Nanobody variants at a strand-and-loop surface of Maturase K

The nanobody covered a surface of Rotaria Maturase K made of β-strands and neighbouring loops, where aromatic and aliphatic side chains lay among charged ones. All structures and binding effects described here were predicted by computation, and none was measured.

Target sequence: MLNLEELTLFISVIRSDTPYIDGNQLYDKVLNYMPRLNKFIFSIRTRIMNDYCNAIISLPSNSDIRNSFIKRGIHSIDTYADDQLINNRGNCHVYSLPYEFQEFLFMSNCFQGGNFDKVRLLSMDDIRPFEHELFKIIAKDFPFLQQLSIYNDKAQKNKQHYSSTLITFNHLFKLNLFCAHHDYIIQFLSENNTCLPCLTNLIIIYERLRIITHDFTNDMTRRNCTKIKSLVTCQPLVGTQNFYSYFPSL

Starting nanobody sequence: EVQLVESGGGVVQPGGSLRLSCAASGFDFDLNIMYWYRQAAGIERELIASIIGFSRTTYVDSVKGRFTISRDNSENTMYLQMNSLRAEDTGLYYCASHVLVRVGEPFPDSYYWGQGTLVTVSS

Structure prediction before any mutation:
């Protein structure tokens, strides 16, 4: 390690009762042993999961985390962090700029945007609902996104703005909504909300889509489903004529 | 071939701890919802915990605050950490998962169970 000049680090760490990984911990445990290091590319995610402990954990702010890296000479970074535990959960993501990885994992509502031209796969995971305005940011900041997974079982609060802005994901071919509240099915598949010209692979709970489409008799999601060649669901099904008219490329 | 294999059961005194493991193979572990069930003698299986993604957990009230479900997708393994065990926690513990299927392909069952691992809390 003493001769290492370049380090690439793409990690997730789960903690129960300690705060987020910061620049001091990273220096003390890793970088202090690499005096010749001149290129450091990283994405570090800390997730706090505390299902059985009631200890109060003082969480550092985004500024505290950023400053801990700057203090150690690491200036080209960005970070977002939950400032409180919600249902005993907290998330922090610190990464180097420009973002060099093809994957951006477990994005929370604390994400504030950026420039992510190399990202092809995004997963979003939060116990707070994701709203339409966040998806507008994602479409702009992740222009070449190809795969999206939503892990969120909470209803959206602001459903009325669905009629205000059409969001386009020009390259998205795979969409995983299996672990998503049905509001996100409406968010991403309703042609009034989102345009998905390349969508070929959908992972979804069939019953939720059946209810939303009124047994595949309304056209709300039809345009976004026309090119789907792979539909993955939780159980075998024998489709009706209406179902196969919705999925003509199956 | 979908397989769910539980391990880590045993005999423990009240107040003790056990960690159960469920090793999964034959499907895309990252996409699934994983479950722990418990079955006491003569009673139907009870869902006690579930995990969606890596942090979205649900527990039945009788285990909340004592049990923790987690998953490690790099090892395709789900865990149940059981603390402060009580006599009424005695039973067979099963892991379960939905197995996602592509429409139009020949089907296995869409819901799979492990064989179970026995937990005995002796007073």
């Amino acid at each position: 390690m003493l001769n290492l000049e370049e380090l690439t680090l793409f990690i997730s760490v789960i903690r129960s009762d300690t705060p987020y990984i910061d620049g001091n911990q990273l220096y003390d445990k890793v970088l202090n042993y690499m005096p010749r290091l001149n290129k450091f590319i990283f994405s570090i995610r800390t997730r706090i999961m505390n299902d059985y402990c009631n200890a109060i954990i003082s969480l550092p702010s985004n500024s505290d985390i950023r400053n801990s890296f700057i203090k150690r000479g690491i200036h080209s970074i960005d970070t977002y962090a939950d400032d409180q535990l919600i249902n005993n959960r907290g998330n922090c993501h610190v990464y180097s700029l420009p973002y060099e990885f093809q994957e951006f994992l477990f994005m929370s509502n604390c994400f504030q945007g950026g420039n992510f031209d190399k990202v092809r796969l995004l997963s979003m995971d939060d116990i707070r609902p994701f709203e339409h305005e966040l998806f507008k940011i994602i479409a702009k900041d992740f222009p070449f996104l190809q795969q999206l997974s939503i892990y969120n079982d909470k209803a959206q609060k602001n459903k009325q703005h669905y009629s205000s802005t059409l969001i386009t994901f020009n390259h998205l071919f795979k969409l995983n909504l299996f672990c998503a509240h049905h509001d996100y099915i409406i968010q991403f598949l309703s042609e009034n909300n989102t345009c998905l010209p390349c969508l070929t692979n959908l992972i979804i709970i069939y019953e939720r889509l059946r209810i939303i489409t009124h047994d595949f008799t309304n056209d709300m999601t039809r345009r976004n489903c026309t090119k789907i060649k792979s539909l993955v669901t939780c159980q075998p099904l024998v489709g009706t004529q209406n179902f196969y008219s919705y999925f003509p490329s199956l | 071939e979908v397989q769910l294999v539980e391990s880590g059961g045993g005999v423990v005194q009240p107040g003790g701890s056990l960690r159960l493991s469920c090793a999964a193979s034959g499907f895309d572990f990252d996409l699934n919802i994983m479950y722990w069930y418990r079955q006491a003698a003569g009673i139907e299986r009870e869902l006690i915990a579930s995990i969606i993604g890596f942090s979205r957990t649900t527990y039945v009230d009788s285990v909340k605050g004592r049990f923790t479900i987690s998953r490690d997708n790099s090892e395709n393994t789900m865990y149940l950490q059981m603390n402060s065990l009580r006599a009424e926690d005695t039973g067979l513990y099963y892991c379960a998962s939905h197995v996602l299927v592509r429409v139009g392909e020949p089907f296995p069952d869409s819901y799979y169970w492990g064989q179970g691992t026995l937990v005995t809390v002796s007073s």

Residues were numbered sequentially along each chain, without an antibody scheme. Each candidate was made from, and compared with, the best design so far, called the baseline.

The first candidate carried F54Y in CDR2, where Phe54 rested on target Phe106. Computed binding was about the same, and the baseline stayed. Tyr54 kept that contact, reached target Tyr151 and formed a backbone hydrogen bond to target Arg47, apparently without net benefit.

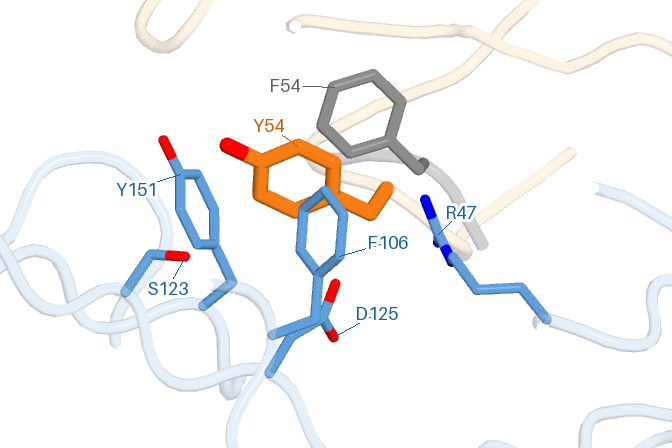
F54Y, with the old side chain in gray, the new one in orange, and target residues including Arg47, Phe106 and Tyr151 in blue. Dashes in these pictures mark polar contacts in a single prediction; only those that persist from model to model count as bonds in the text.

G53I added a branched side chain at CDR2 Gly53, which only grazed target Tyr151. The modelled interaction hardly changed, so glycine remained. Ile53 lay against Tyr151, suggesting that there was room for bulk here but little reward for it.

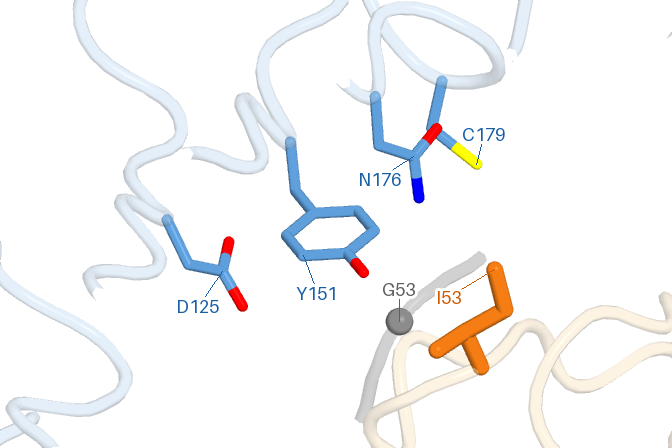
G53I beside target Asp125, Tyr151, Asn176 and Cys179.

I52Y replaced CDR2 Ile52, which contacted target Cys179. This candidate was a better predicted binder and became the baseline. Tyr52 packed against target Phe178 as well as Cys179 and hydrogen-bonded to target Asn176, while binder Asp30 gained a salt bridge to target Lys174. A ring tipped with a hydroxyl probably suited this mixed nonpolar and polar patch.

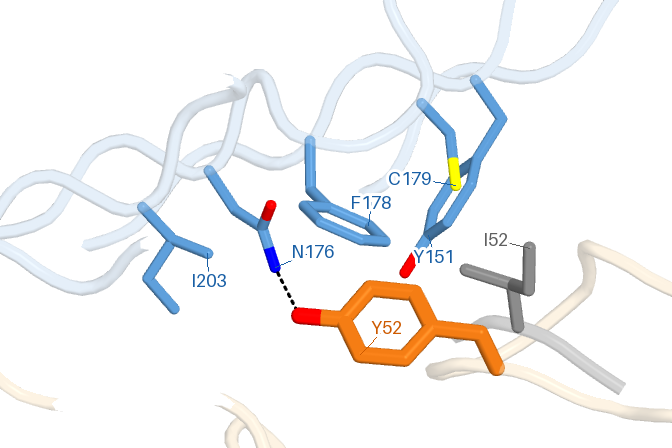
I52Y near target Asn176, Phe178 and Cys179, with the old binder laid onto the new pose.

L31V shortened CDR1 Leu31, then in contact with target Val232. Computed binding went down, and the candidate was set aside. Val31 touched target Ile203 instead. Binder Asp30 lost its salt bridge, which may have contributed, although binder Arg56 gained one with target Asp125.

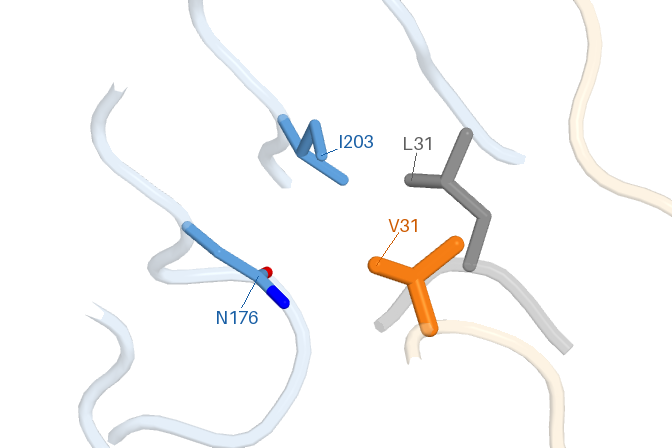
L31V near target Asn176 and Ile203, with the old binder superposed on the new pose.

H98T altered CDR3 His98, which had no consistent target contact. The modelled interaction was about as strong as before, and the baseline stood. Thr98 brushed target Phe178, and in a shifted pose binder Tyr52 hydrogen-bonded to target Asp153 instead of Asn176. Gains and losses seemed to cancel.

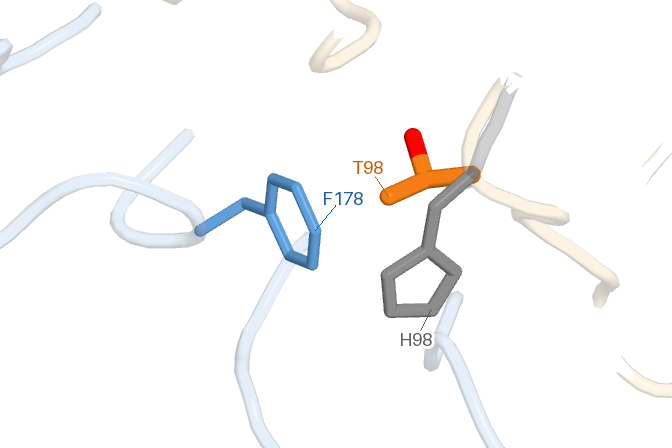
H98T beside target Phe178, with the old binder laid onto the new pose.

S55Y enlarged CDR2 Ser55, which touched target Phe106 and hydrogen-bonded to target Asp125. Computed binding stayed roughly level, and serine was retained. Tyr55 hydrogen-bonded to target Asp82 and lay across Asp125, Asp126 and Ile127. The pose moved, however, and the loss of contacts made by binder Asp30 and Leu31 may have offset these additions.

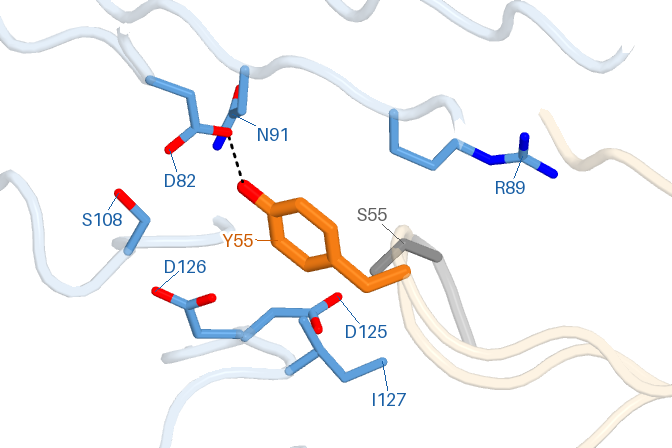
S55Y near target Asp82, Asp125, Asp126 and Ile127, with the old binder superposed on the new pose.

V103P replaced CDR3 Val103, which shared a backbone-to-backbone hydrogen bond with target Leu231 and packed against Leu231 and Leu237. The candidate was a far poorer predicted binder and was dropped. It could not be placed reliably on the target. Proline lacks an amide hydrogen and restricts the backbone, so it probably disrupted the strand-like pairing.

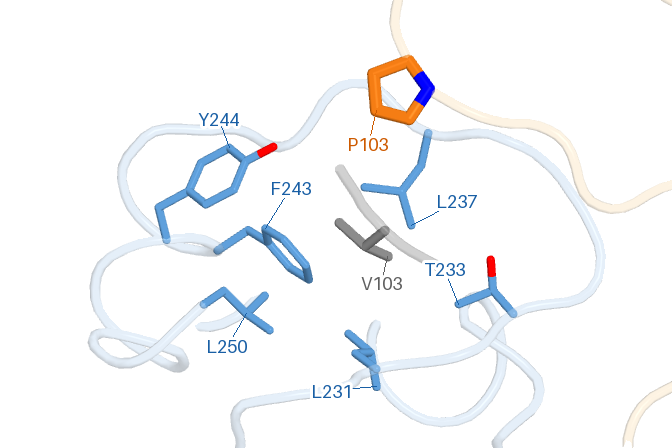
V103P near target Leu231, Thr233 and Leu237, with the variant laid onto the earlier design's pose.

L31V and H98T were then combined, changing a leucine that touched target Val232 and a histidine without a steady partner. The modelled interaction got stronger, and both changes joined I52Y in the baseline. In a shifted pose, Val31 met target Asn176 and Ile203, Thr98 settled against target Phe178, and binder Ile33 reached target Cys179. Neither change had helped alone, so the two smaller side chains perhaps allowed a fit that neither could produce separately.

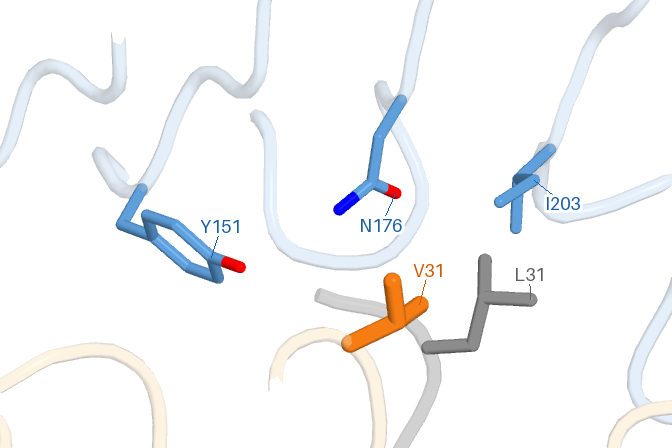
L31V from the paired change, near target Tyr151, Asn176 and Ile203, with the old binder laid onto the new pose.

F54R and Y59R put two arginines into CDR2. Phe54 now contacted target Ser12, Ile14, Arg47 and Phe106, with a backbone hydrogen bond to Asp125, whereas Tyr59 only skimmed target Asp51. Computed binding went down, and neither change was kept. Arg54 formed a salt bridge with target Glu103 and touched Leu105 and Phe106. Arg59 paired with Asp51 but lay near the likewise positive target Arg89. Lost aromatic packing or charge repulsion could have outweighed the new salt bridges, but the two effects were not separated.

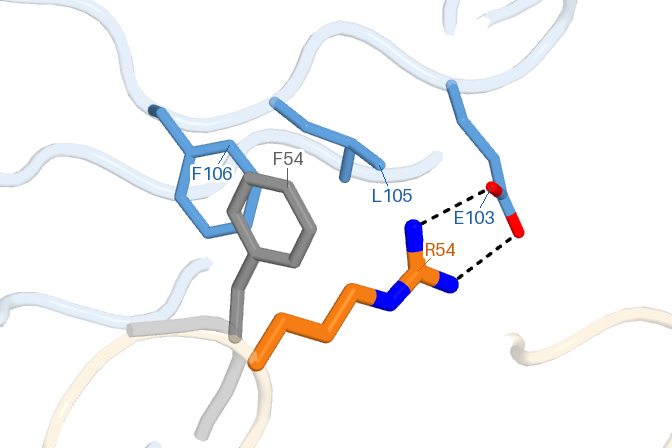
F54R near target Glu103, Leu105 and Phe106, with the old binder superposed on the new pose.

V99Y and F107V came together in CDR3, where Val99 lightly touched target Thr233 and Cys234, and Phe107 covered target Cys234, Gln235 and Pro236. The modelled interaction got much weaker, and the baseline stayed. Tyr99 made the same marginal contacts as valine, while Val107 reached only Pro236. Reduced coverage of this target loop was a plausible cause, although the added bulk at position 99 could also have mattered.

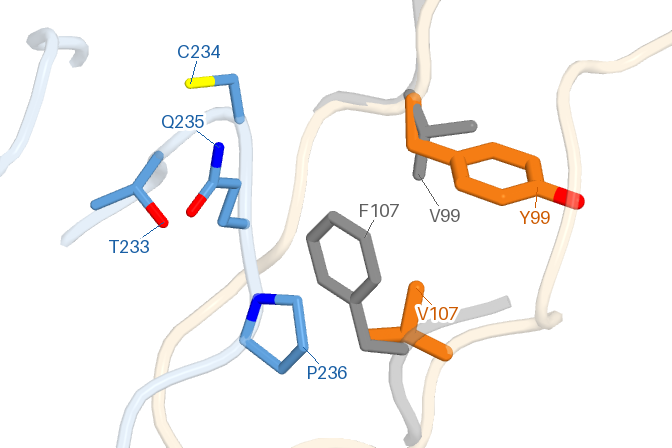
V99Y and F107V beside target Thr233, Cys234, Gln235 and Pro236.

D28S and L100F changed CDR1 Asp28, which formed a salt bridge with target Lys174, and CDR3 Leu100, which rested on target Phe178 and Cys234. The result was a poorer predicted binder and was not carried forward. Ser28 scarcely reached Lys174. Phe100 added target Val232 to its contacts, but binder Val31 parted from target Ile203, and binder Thr98 from Phe178. The missing charge, crowding by the ring, or both may have been responsible.

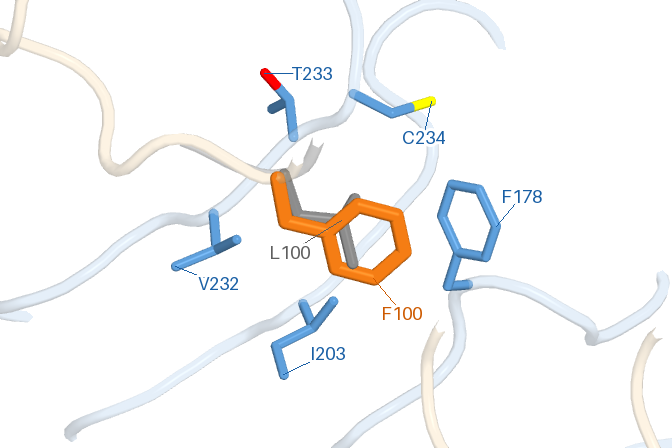
L100F near target Phe178, Val232 and Cys234.

S110Y enlarged CDR3 Ser110, which had no regular contact with the target. Computed binding fell, so serine stayed. Tyr110 found no steady partner either, yet the pose shifted and binder Val31 and Ile33 lost packing contacts. The effect was presumably indirect, perhaps acting through the shape of CDR3.

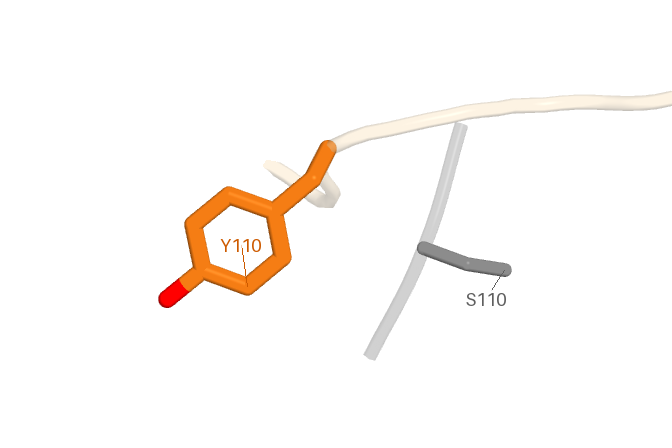
S110Y, with the old binder laid onto the new pose and no target residue close enough to draw.

T58K introduced a positive charge at CDR2 Thr58, another residue without a steady target partner. Computed binding went up, and the change entered the baseline. Lys58 also made no consistent contact, and binder Tyr52 lost a hydrogen bond to target Asp153. The contacts did not explain the gain.

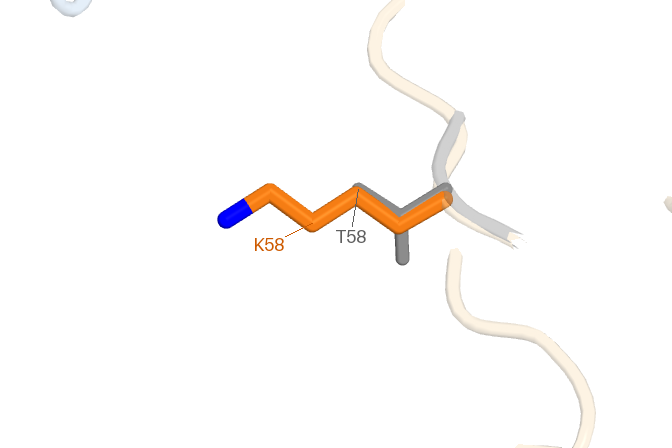
T58K, with no target residue near enough to be shown.

Y52G removed the side chain of binder Tyr52, which lay against target Tyr151, Phe178 and Cys179. The modelled interaction got far weaker, and tyrosine was retained. No dependable bound pose emerged. Glycine probably left this patch uncovered and loosened CDR2, consistent with the earlier preference for tyrosine over isoleucine.

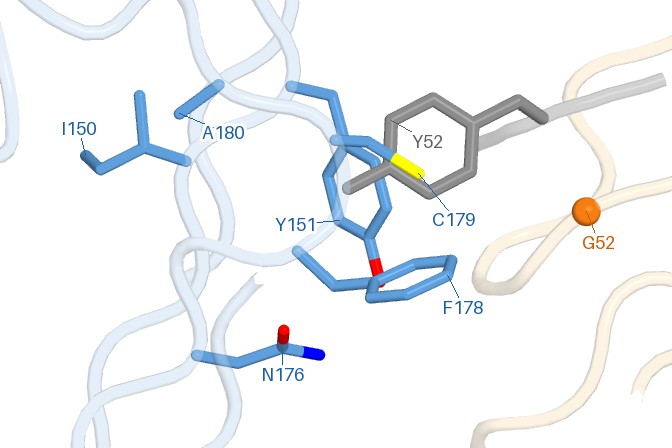
Y52G near target Tyr151, Asn176, Phe178 and Cys179.

The best design overall carried L31V, I52Y, T58K and H98T. It was a far better predicted binder than the starting nanobody, and its interface was modelled with moderate confidence.

Final nanobody sequence: EVQLVESGGGVVQPGGSLRLSCAASGFDFDVNIMYWYRQAAGIERELIASIYGFSRTKYVDSVKGRFTISRDNSENTMYLQMNSLRAEDTGLYYCASTVLVRVGEPFPDSYYWGQGTLVTVSS

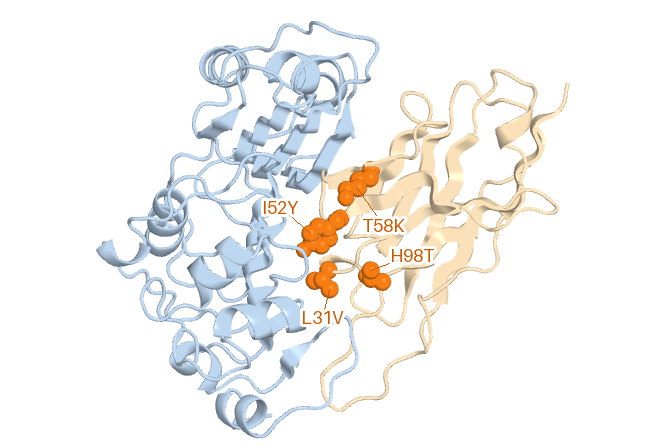
The whole final complex, with the target in pale blue, the binder in pale orange, and side chains that differ from the start as orange spheres.

The predictions favored a binder that surrounded target Phe178 and Cys179 with a tyrosine at position 52 and aliphatic side chains at 33 and 100. Small branched residues at binder positions 31 and 98 helped only as a pair, and lysine at 58 helped for no evident reason. In the preferred design, binder Val101 and Val103 paired with the backbone of target Thr233 and Leu231, while aromatic rings at 54 and 107 covered target Phe106 and the Cys234 to Pro236 loop. Binder Asp28 and Arg56 complemented the charges of target Lys174 and Asp153. The predictions weighed heavily against proline at 103 and glycine at 52, and also against tyrosine at 110. Arginines at 54 and 59, Tyr99 with Val107, and Ser28 with Phe100 were disfavored as pairs, with the share of each change unresolved.